# Nanobody variants against a Flavobacteriales peptidoglycan peptidase

The target was a peptidoglycan peptidase from unclassified Flavobacteriales, possibly one domain of a larger protein. The site combined a largely hydrophobic patch of strands with neighboring loops and helices bearing charged side chains.

Target sequence: MIKLLFLHKSHKPYSFLWLFIIIACANFYCTKNNTLKFQNGDLLFQDLDSSPLCDAIEKVTNSIDDLNFSHVGIITLINKKEYVLEAFVNGVDTIPLKQFLKRSLNQDNEPKVIVGRLKEEFSSYIPKAIENGFELIGKEYDEEFKINNDKFYCSELIYEIFLNSNNNSLFELQPMTYKHDDKIIDIWVEYFNKLGIPVPESEPGINPGGISLSNKINIIHKFY

Starting nanobody (VHH): AVQLQASGGGFVQPGGSLRLSCAASGFTFSRFNMGWFRQAPGKEREFVSAIDRNGGSTYYADSVKGRFTISRDNSKNTVYLQMNSLRAEDTATYYCAAVFGSYFEEEYVPYWGQGTQVTVSS

In silico complex, binder last:
Amino acid sequence: MIKLLFLHKSHKPYSFLWLFIIIACANFYCTKNNTLKFQNGDLLFQDLDSSPLCDAIEKVTNSIDDLNFSHVGIITLINKKEYVLEAFVNGVDTIPLKQFLKRSLNQDNEPKVIVGRLKEEFSSYIPKAIENGFELIGKEYDEEFKINNDKFYCSELIYEIFLNSNNNSLFELQPMTYKHDDKIIDIWVEYFNKLGIPVPESEPGINPGGISLSNKINIIHKFY
Amino acid sequence: AVQLQASGGGFVQPGGSLRLSCAASGFTFSRFNMGWFRQAPGKEREFVSAIDRNGGSTYYADSVKGRFTISRDNSKNTVYLQMNSLRAEDTATYYCAAVFGSYFEEEYVPYWGQGTQVTVSS
């Protein structure tokens, strides 16, 4: 209930002006009470603070608005409840949206998440992509960052689920880099040495920041 | 369409045993964790037990630890709940569910089965 506020002992003109202001505030309050409604296929770009590796991913990745994303997941609605399908430390699985949002917060307790939505001309791809994603639940996390090995890292999952029957995806692969200032970052050298493989510099891949720059999506919400 | 069909409920005396079964269809069963929940009259639905998709980890509410055992057979798309040493307070409708990860709060459960009634009374 909005209190009627009078600035002065008033003539009728001031009373009518105040009523107009209250009506405008009520309309503004109603429109601000329209919260974001998540849809199937919404992409959640996340800045994870969980390891030096997440920081290294962000350091070599360009992103929208110069934000630093190390992770991405995709919204799926099941019985009107919101879940995120993702490839994370325990492989391809789903997590409740509330839990996804809570796991990386800034100093103001805001989720470090930006929401992207496919443009309307691409929305018809979403039902099949969600179906494809559920068929991949249980697959391992792709620690080698290698396309086509039946394992999936976060953005690779997004690429994979949007493949059509001609093996073309809505999102494009690009040559990946592990360099900063023309030098492969030592963390990446150590990481791939422990796996027993060379740093896959320039091999095909996809990262969360690159997806965030796609012209096929609109950024529809910023939690932070 | 996802279907979870629970069965095996019934009337039993205190100290007795029942074995519940839940047959699943409409999804790749071996890729999902499975759980049991229960709802007594006038109470909210509560978590009972869960088992991960490969059977390696099991979870139990404190009220049933040591008395109930969850298991699954991925070749039959079926999850089971063996309930031993039943008590009057175990009287409830028991629901099987497909669950994601270890998120066992009712609000996080994506798929519910029909309930099966368990009544424990002398």

Residues are numbered sequentially along each chain, and belong to the nanobody unless marked as the target's. At the start, CDR3 covered target Ile78, Tyr83 and Pro96, CDR1 reached target Glu135, and CDR2 met target Asp93. All structures and outcomes here are computed predictions, and none has been checked by experiment.

1. Thr28Asn/Tyr108Asn ranked far below the start, which remained the working design. In CDR3, Tyr108 had rested against target Pro96 and Gln99, hydrogen bonding to the latter and, through the backbone, to target Tyr83. Thr28 in CDR1 had only grazed target Glu135. The variant could not be placed reliably. Losing the aromatic ring seemed the likelier cause, though the pair did not establish it.

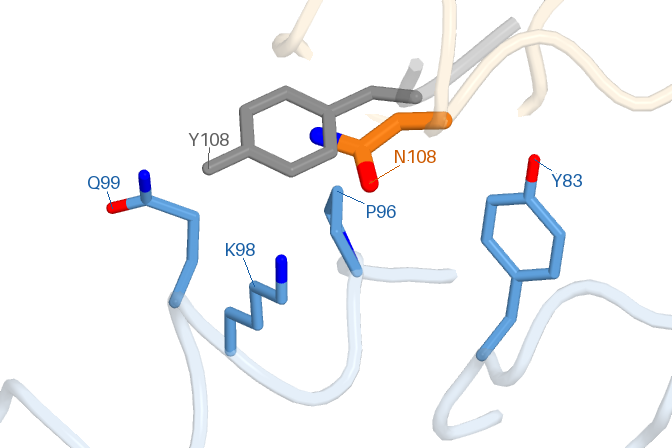
Tyr108Asn laid onto the earlier pose, with the old side chain gray, the new one orange, and target Tyr83, Pro96, Lys98 and Gln99 blue. The close-ups each come from a single predicted structure, whose polar contacts are dashed; the text counts only contacts that most of the models share.

2. Arg53Ser/Tyr111Phe came out far behind in the prediction. Arg53 in CDR2 had formed a salt bridge with target Asp93, and Tyr111 in CDR3 had leaned on target Ile78. Serine removed the charge and reach, while phenylalanine kept the ring without its hydroxyl. No dependable complex emerged, and either loss could have mattered.

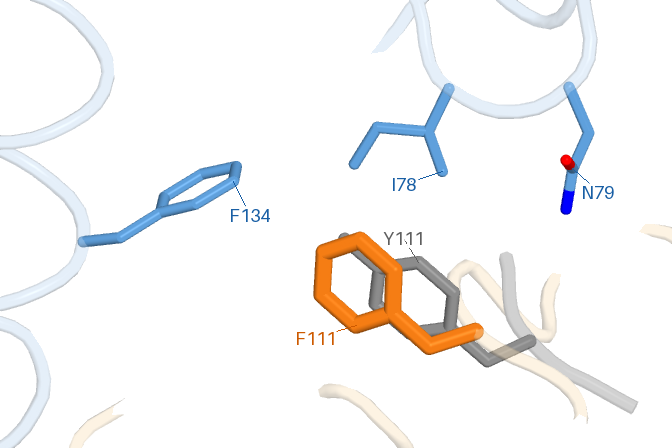
Tyr111Phe beside target Ile78, Asn79 and Phe134.

3. Tyr103Trp/Tyr111Leu scored far below the working design. These CDR3 tyrosines had covered separate patches, Tyr103 on target Ile95, Pro96 and Gln99, and Tyr111 on target Ile78. Both replacements were hydrophobic, yet the binding geometry became uncertain, suggesting that shape or a hydroxyl mattered at one or both positions.

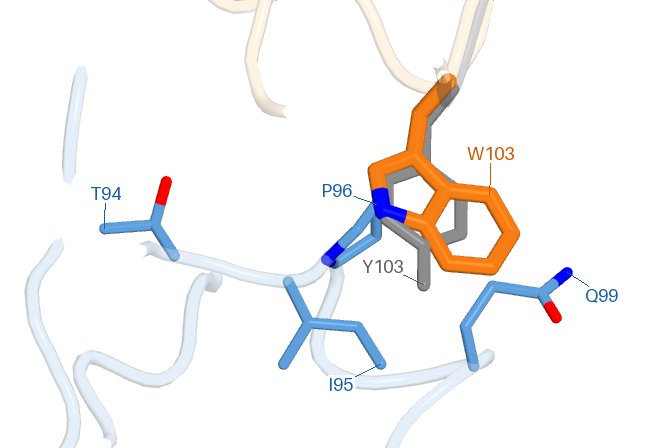
Tyr103Trp near target Thr94, Ile95, Pro96 and Gln99.

4. Phe100Ile/Phe104Leu, both in CDR3, ranked higher and became the working design. Ile100 kept the phenylalanine's contacts with target Ile78 and Thr94, and exchanged target Tyr83 for target Phe134 and Ile137. Phe104 had lacked a steady partner, whereas Leu104 met target Phe6, as did Ala50 and Tyr59 in the shifted pose. Arg53 lost its salt bridge, and Arg31 its packing and backbone hydrogen bond with target Glu135. The smaller side chains may have let the loop settle better, but neither could be credited alone.

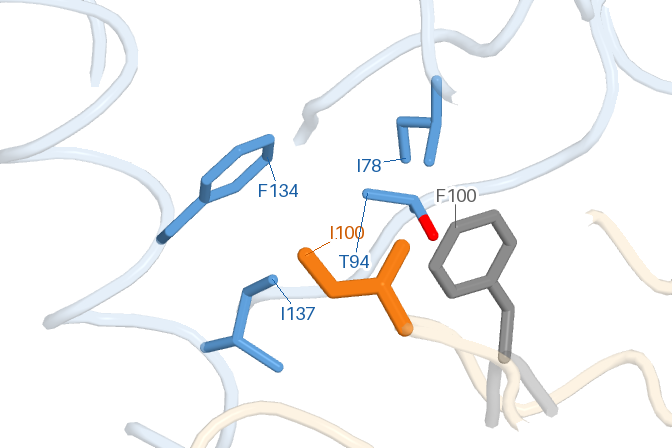
Phe100Ile with target Ile78, Thr94, Phe134 and Ile137, the old binder laid onto the new pose.

5. Ile100Tyr was predicted to bind far more weakly than the new working design. Isoleucine had sat among target Ile78, Thr94, Phe134 and Ile137, and tyrosine left the nanobody without a credible placement. Its long, rigid, hydroxyl-tipped side chain probably fitted this mostly nonpolar space poorly.

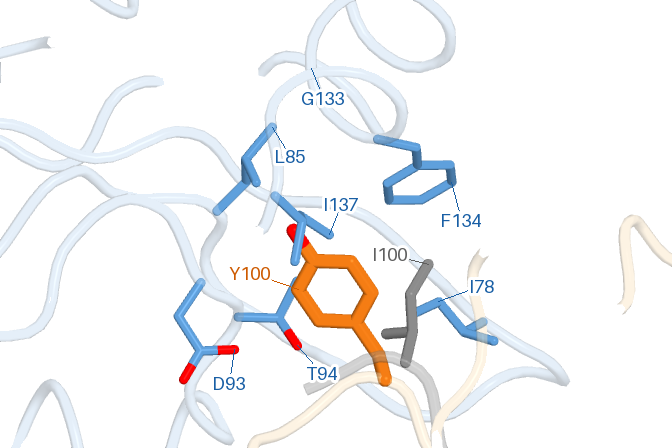
Ile100Tyr laid onto the earlier pose, among target residues including Ile78, Thr94, Phe134 and Ile137.

6. Arg53Asn/Tyr59His, both in CDR2, ranked much lower. Arg53 had lain against target Ile137, and Tyr59 against target Phe6 and Leu7. The smaller polar replacements may have covered these hydrophobic residues less well, but the modelled complex was too uncertain to show what was lost.

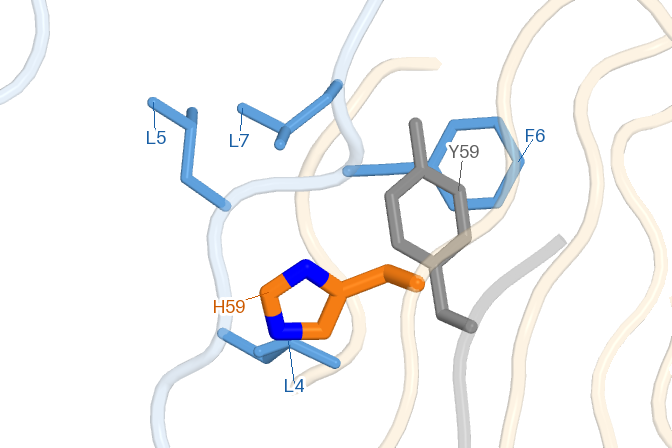
Tyr59His beside target Leu4, Leu5, Phe6 and Leu7.

7. Arg31Tyr came out far ahead in the prediction and was carried forward. This CDR1 arginine had contacted target Phe134 and formed a salt bridge with target Glu135. Tyrosine lay against both and hydrogen bonded to the glutamate, so a ring with a polar tip appeared to suit this helix better than a flexible charge. Elsewhere, Phe32 gained contact with target Ile78, and Ile100 and Pro110 with target Tyr83, while Ser102 lost its hydrogen bonds to target Asp93.

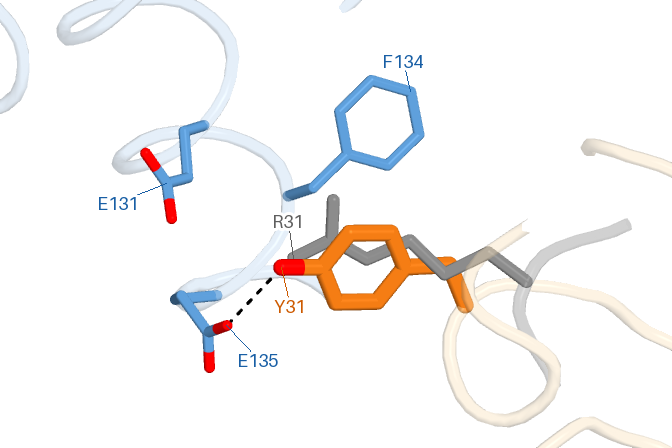
Arg31Tyr with target Glu131, Phe134 and Glu135.

8. Val99Arg/Tyr108Asn scored far below the working design. In CDR3, Val99 had brushed target Phe6, and arginine found no lasting partner. Asn108 retained the backbone hydrogen bond to target Tyr83 and contact with target Pro96, but lost the tyrosine's hold on target Lys98 and Gln99. The pose shifted, and new hydrogen bonds from Arg53 to target Glu135 and from Ile100 to target Thr94 evidently did not compensate.

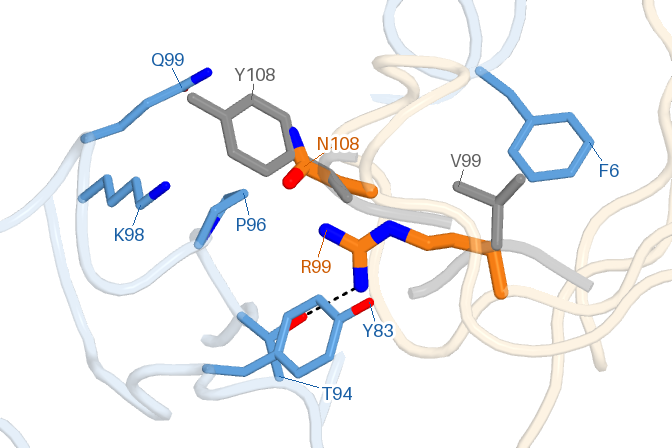
Val99Arg/Tyr108Asn with target residues including Phe6, Tyr83, Pro96, Lys98 and Gln99.

9. With Tyr31Met/Arg53Thr, predicted binding was much weaker. Methionine still reached target Phe134 but gave up the packing and hydrogen bond with target Glu135, and the short threonine lost the arginine's contact with target Ile137. As the nanobody moved, Ile100 and Pro110 also left target Tyr83. Both mutations thinned the same edge of the interface, and their shares could not be separated.

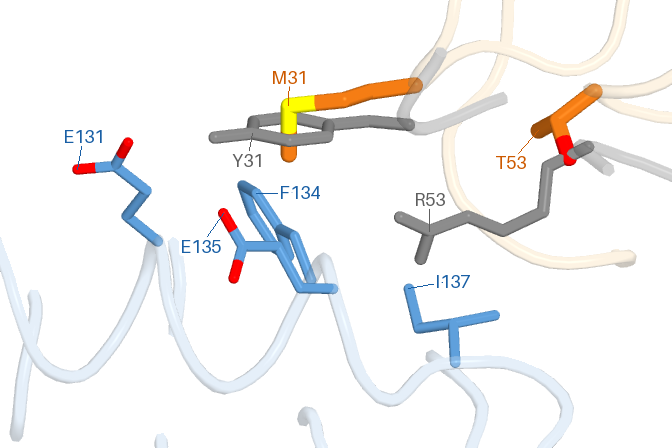
Tyr31Met/Arg53Thr near target Glu131, Phe134, Glu135 and Ile137.

10. Ile100Gln/Ser102Tyr ranked about level with the working design and was not kept. In a shifted pose, Gln100 preserved contacts with target Ile78, Tyr83 and Thr94, reached target Phe134 and hydrogen bonded to target Thr94. Nearby in CDR3, Ser102 had touched target Phe6, whereas tyrosine only skimmed target Leu5 and Asp93. Position 100 seemed to accept a flexible polar side chain, although opposing effects could have cancelled.

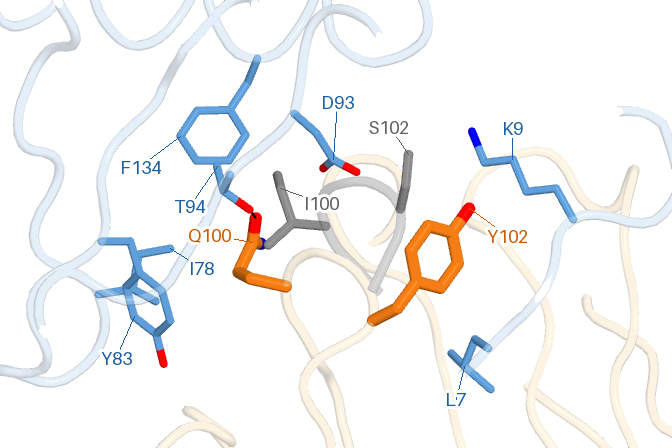
Ile100Gln/Ser102Tyr with target residues including Ile78, Tyr83, Asp93, Thr94 and Phe134.

11. Tyr31Arg/Tyr103Lys fell far behind in the prediction, with no trustworthy pose. The first mutation undid the favorable change beside target Phe134 and Glu135. The second put a flexible charge where a ring had covered target Ile95, Pro96 and Gln99. The reversal alone could explain a large drop, so the cost of lysine remained unknown.

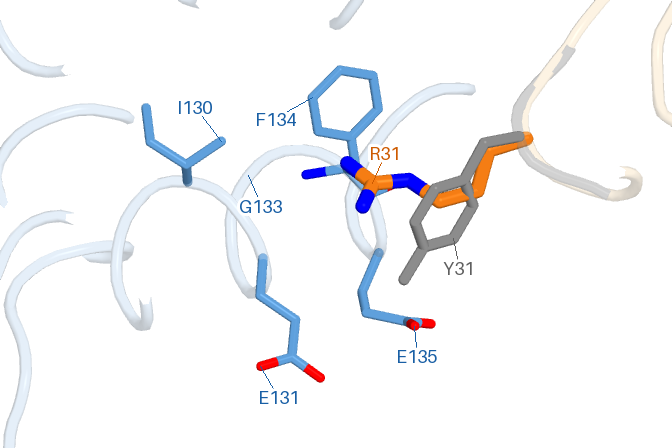
Tyr31Arg laid onto the earlier pose, near target residues including Glu131, Phe134 and Glu135.

12. Pro110Phe ranked far lower. This CDR3 proline had nestled against target Ile78 and Tyr83, with a backbone hydrogen bond to target Asn79. With phenylalanine, the nanobody's position was unresolved. The large ring may have crowded the strands, or the loop may have needed proline's restricted backbone.

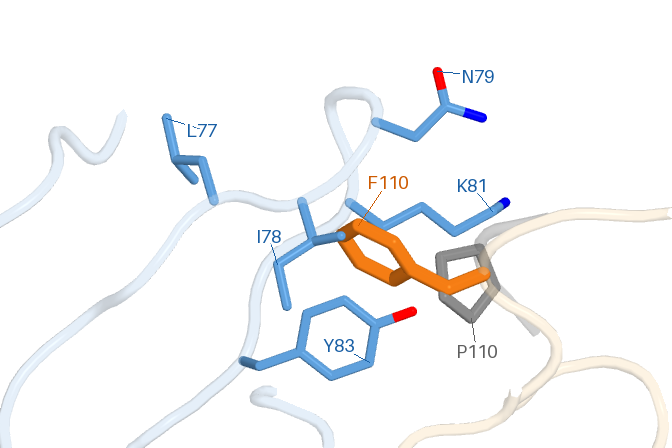
Pro110Phe laid onto the earlier pose, beside target Leu77, Ile78, Asn79, Lys81 and Tyr83.

13. Tyr108Asn alone was predicted to bind far more weakly. Asparagine again kept the backbone hydrogen bond to target Tyr83 and contact with target Pro96 while losing target Lys98 and Gln99. In the altered pose, neighboring Glu107 lost its salt bridge to target Lys98 and its backbone hydrogen bond to target Lys81. This mutation was thus sufficient for a large loss, and probably contributed in variants 1 and 8.

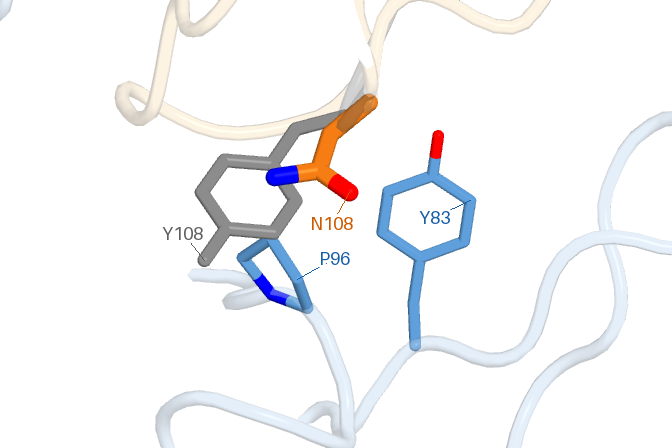
Tyr108Asn with target Tyr83 and Pro96, the old binder laid onto the new pose.

14. Asp52Ser scored about the same as the working design and was not adopted. Neither residue at this CDR2 position made steady contact with the target, which probably explained why the charge was dispensable. The pose moved and Arg53 gained a hydrogen bond to the backbone of target Ile137, without clear benefit.

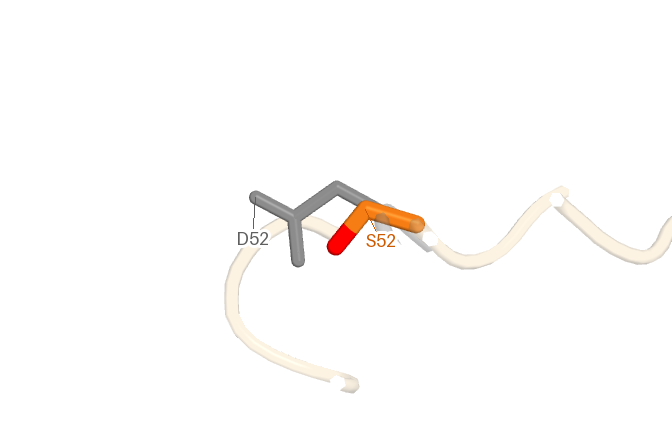
Asp52Ser, with no target residue close enough to be drawn.

15. Tyr108Phe came out roughly even in the prediction, and tyrosine was retained. Phenylalanine kept the backbone hydrogen bond to target Tyr83 and the packing against target Pro96, Lys98 and Gln99, but made no hydrogen bond to that glutamine. The pose shifted and Ile100 lost touch with target Ile78. Set beside the asparagine result, this suggested that the ring mattered much more than the hydroxyl.

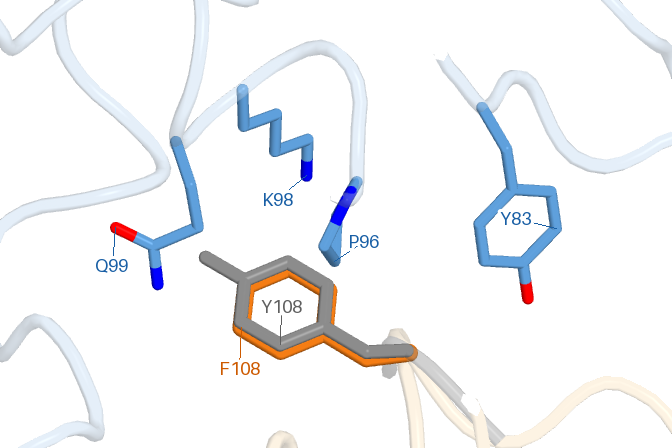
Tyr108Phe with target Tyr83, Pro96, Lys98 and Gln99, the old binder laid onto the new pose.

16. Tyr59Arg/Val109Ile scored above the working design and replaced it. Tyr59 in CDR2 had contacted target Phe6, whereas arginine had no steady partner. Ile109 in CDR3, like valine before it, only grazed target Lys81 and Tyr83. With a change of pose, Arg53 gained a hydrogen bond to the backbone of target Ile137 and Ile100 left target Ile78, but each had also happened in a neutral variant. The contacts did not explain the gain.

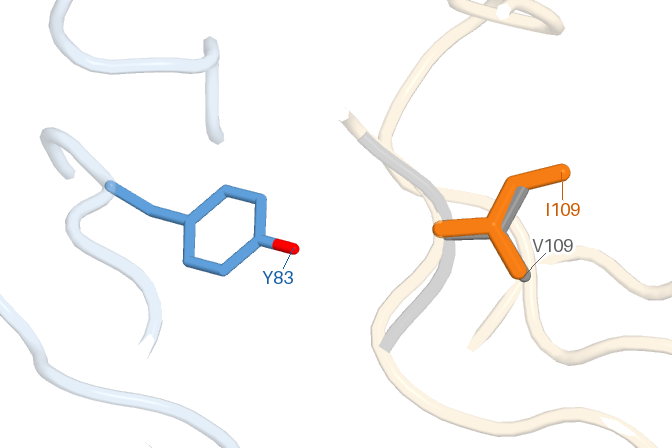
Val109Ile beside target Tyr83.

17. Phe32Ser/Tyr111Thr ranked far below the updated working design. Phe32 in CDR1 and Tyr111 in CDR3 had both pressed against target Ile78, with Tyr111 also meeting target Asn79. Two small polar side chains probably left that isoleucine poorly covered, although no reliable complex was obtained and neither mutation was tried alone.

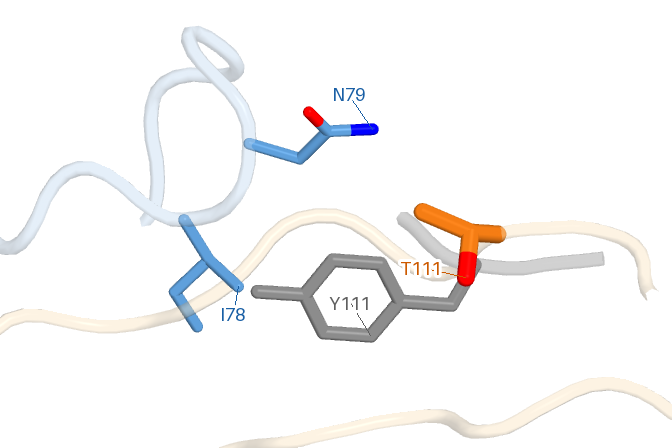
Tyr111Thr laid onto the earlier pose, near target Ile78 and Asn79.

The best design overall was variant 16, which carried Arg31Tyr/Tyr59Arg/Phe100Ile/Phe104Leu/Val109Ile. It ranked far above the start, and its interface was predicted with confidence.

Final sequence: AVQLQASGGGFVQPGGSLRLSCAASGFTFSYFNMGWFRQAPGKEREFVSAIDRNGGSTRYADSVKGRFTISRDNSKNTVYLQMNSLRAEDTATYYCAAVIGSYLEEEYIPYWGQGTQVTVSS

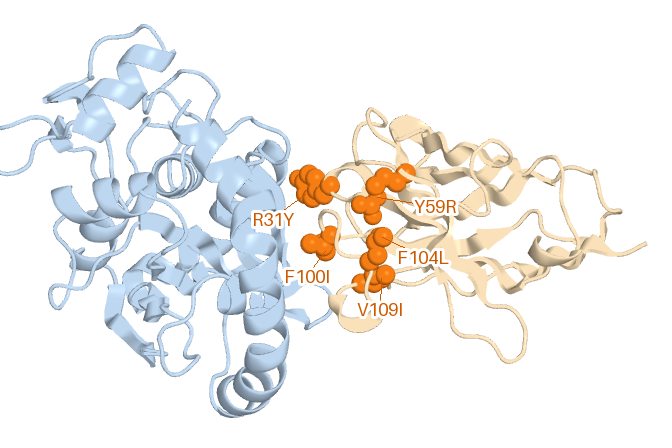
The whole final complex, with the target pale blue, the binder pale orange and the side chains that differ from the start as orange spheres.

The predictions favored a binder that covered the target's strand patch with hydrophobic side chains and laid aromatic rings against the adjoining helices. The clearest preferences were tyrosine at 31, against target Phe134 and Glu135, and tyrosine or phenylalanine at 108, over target Pro96 and Gln99. They also favored proline at 110, against target Ile78 and Tyr83. Isoleucine suited position 100, beside target Thr94, and glutamine appeared tolerable, though each arrived with a second mutation.

On the weaker evidence of paired mutations, the predictions favored keeping Phe32 and Tyr111 around target Ile78, Tyr103 over target Ile95 and Pro96, and the long Arg53 at target Ile137. Glu107 supplied a salt bridge to target Lys98 but was never varied. The predictions went against tyrosine at 100, phenylalanine at 110, arginine at 31 and asparagine at 108, and more broadly against trading the interface's aromatic rings for small polar side chains.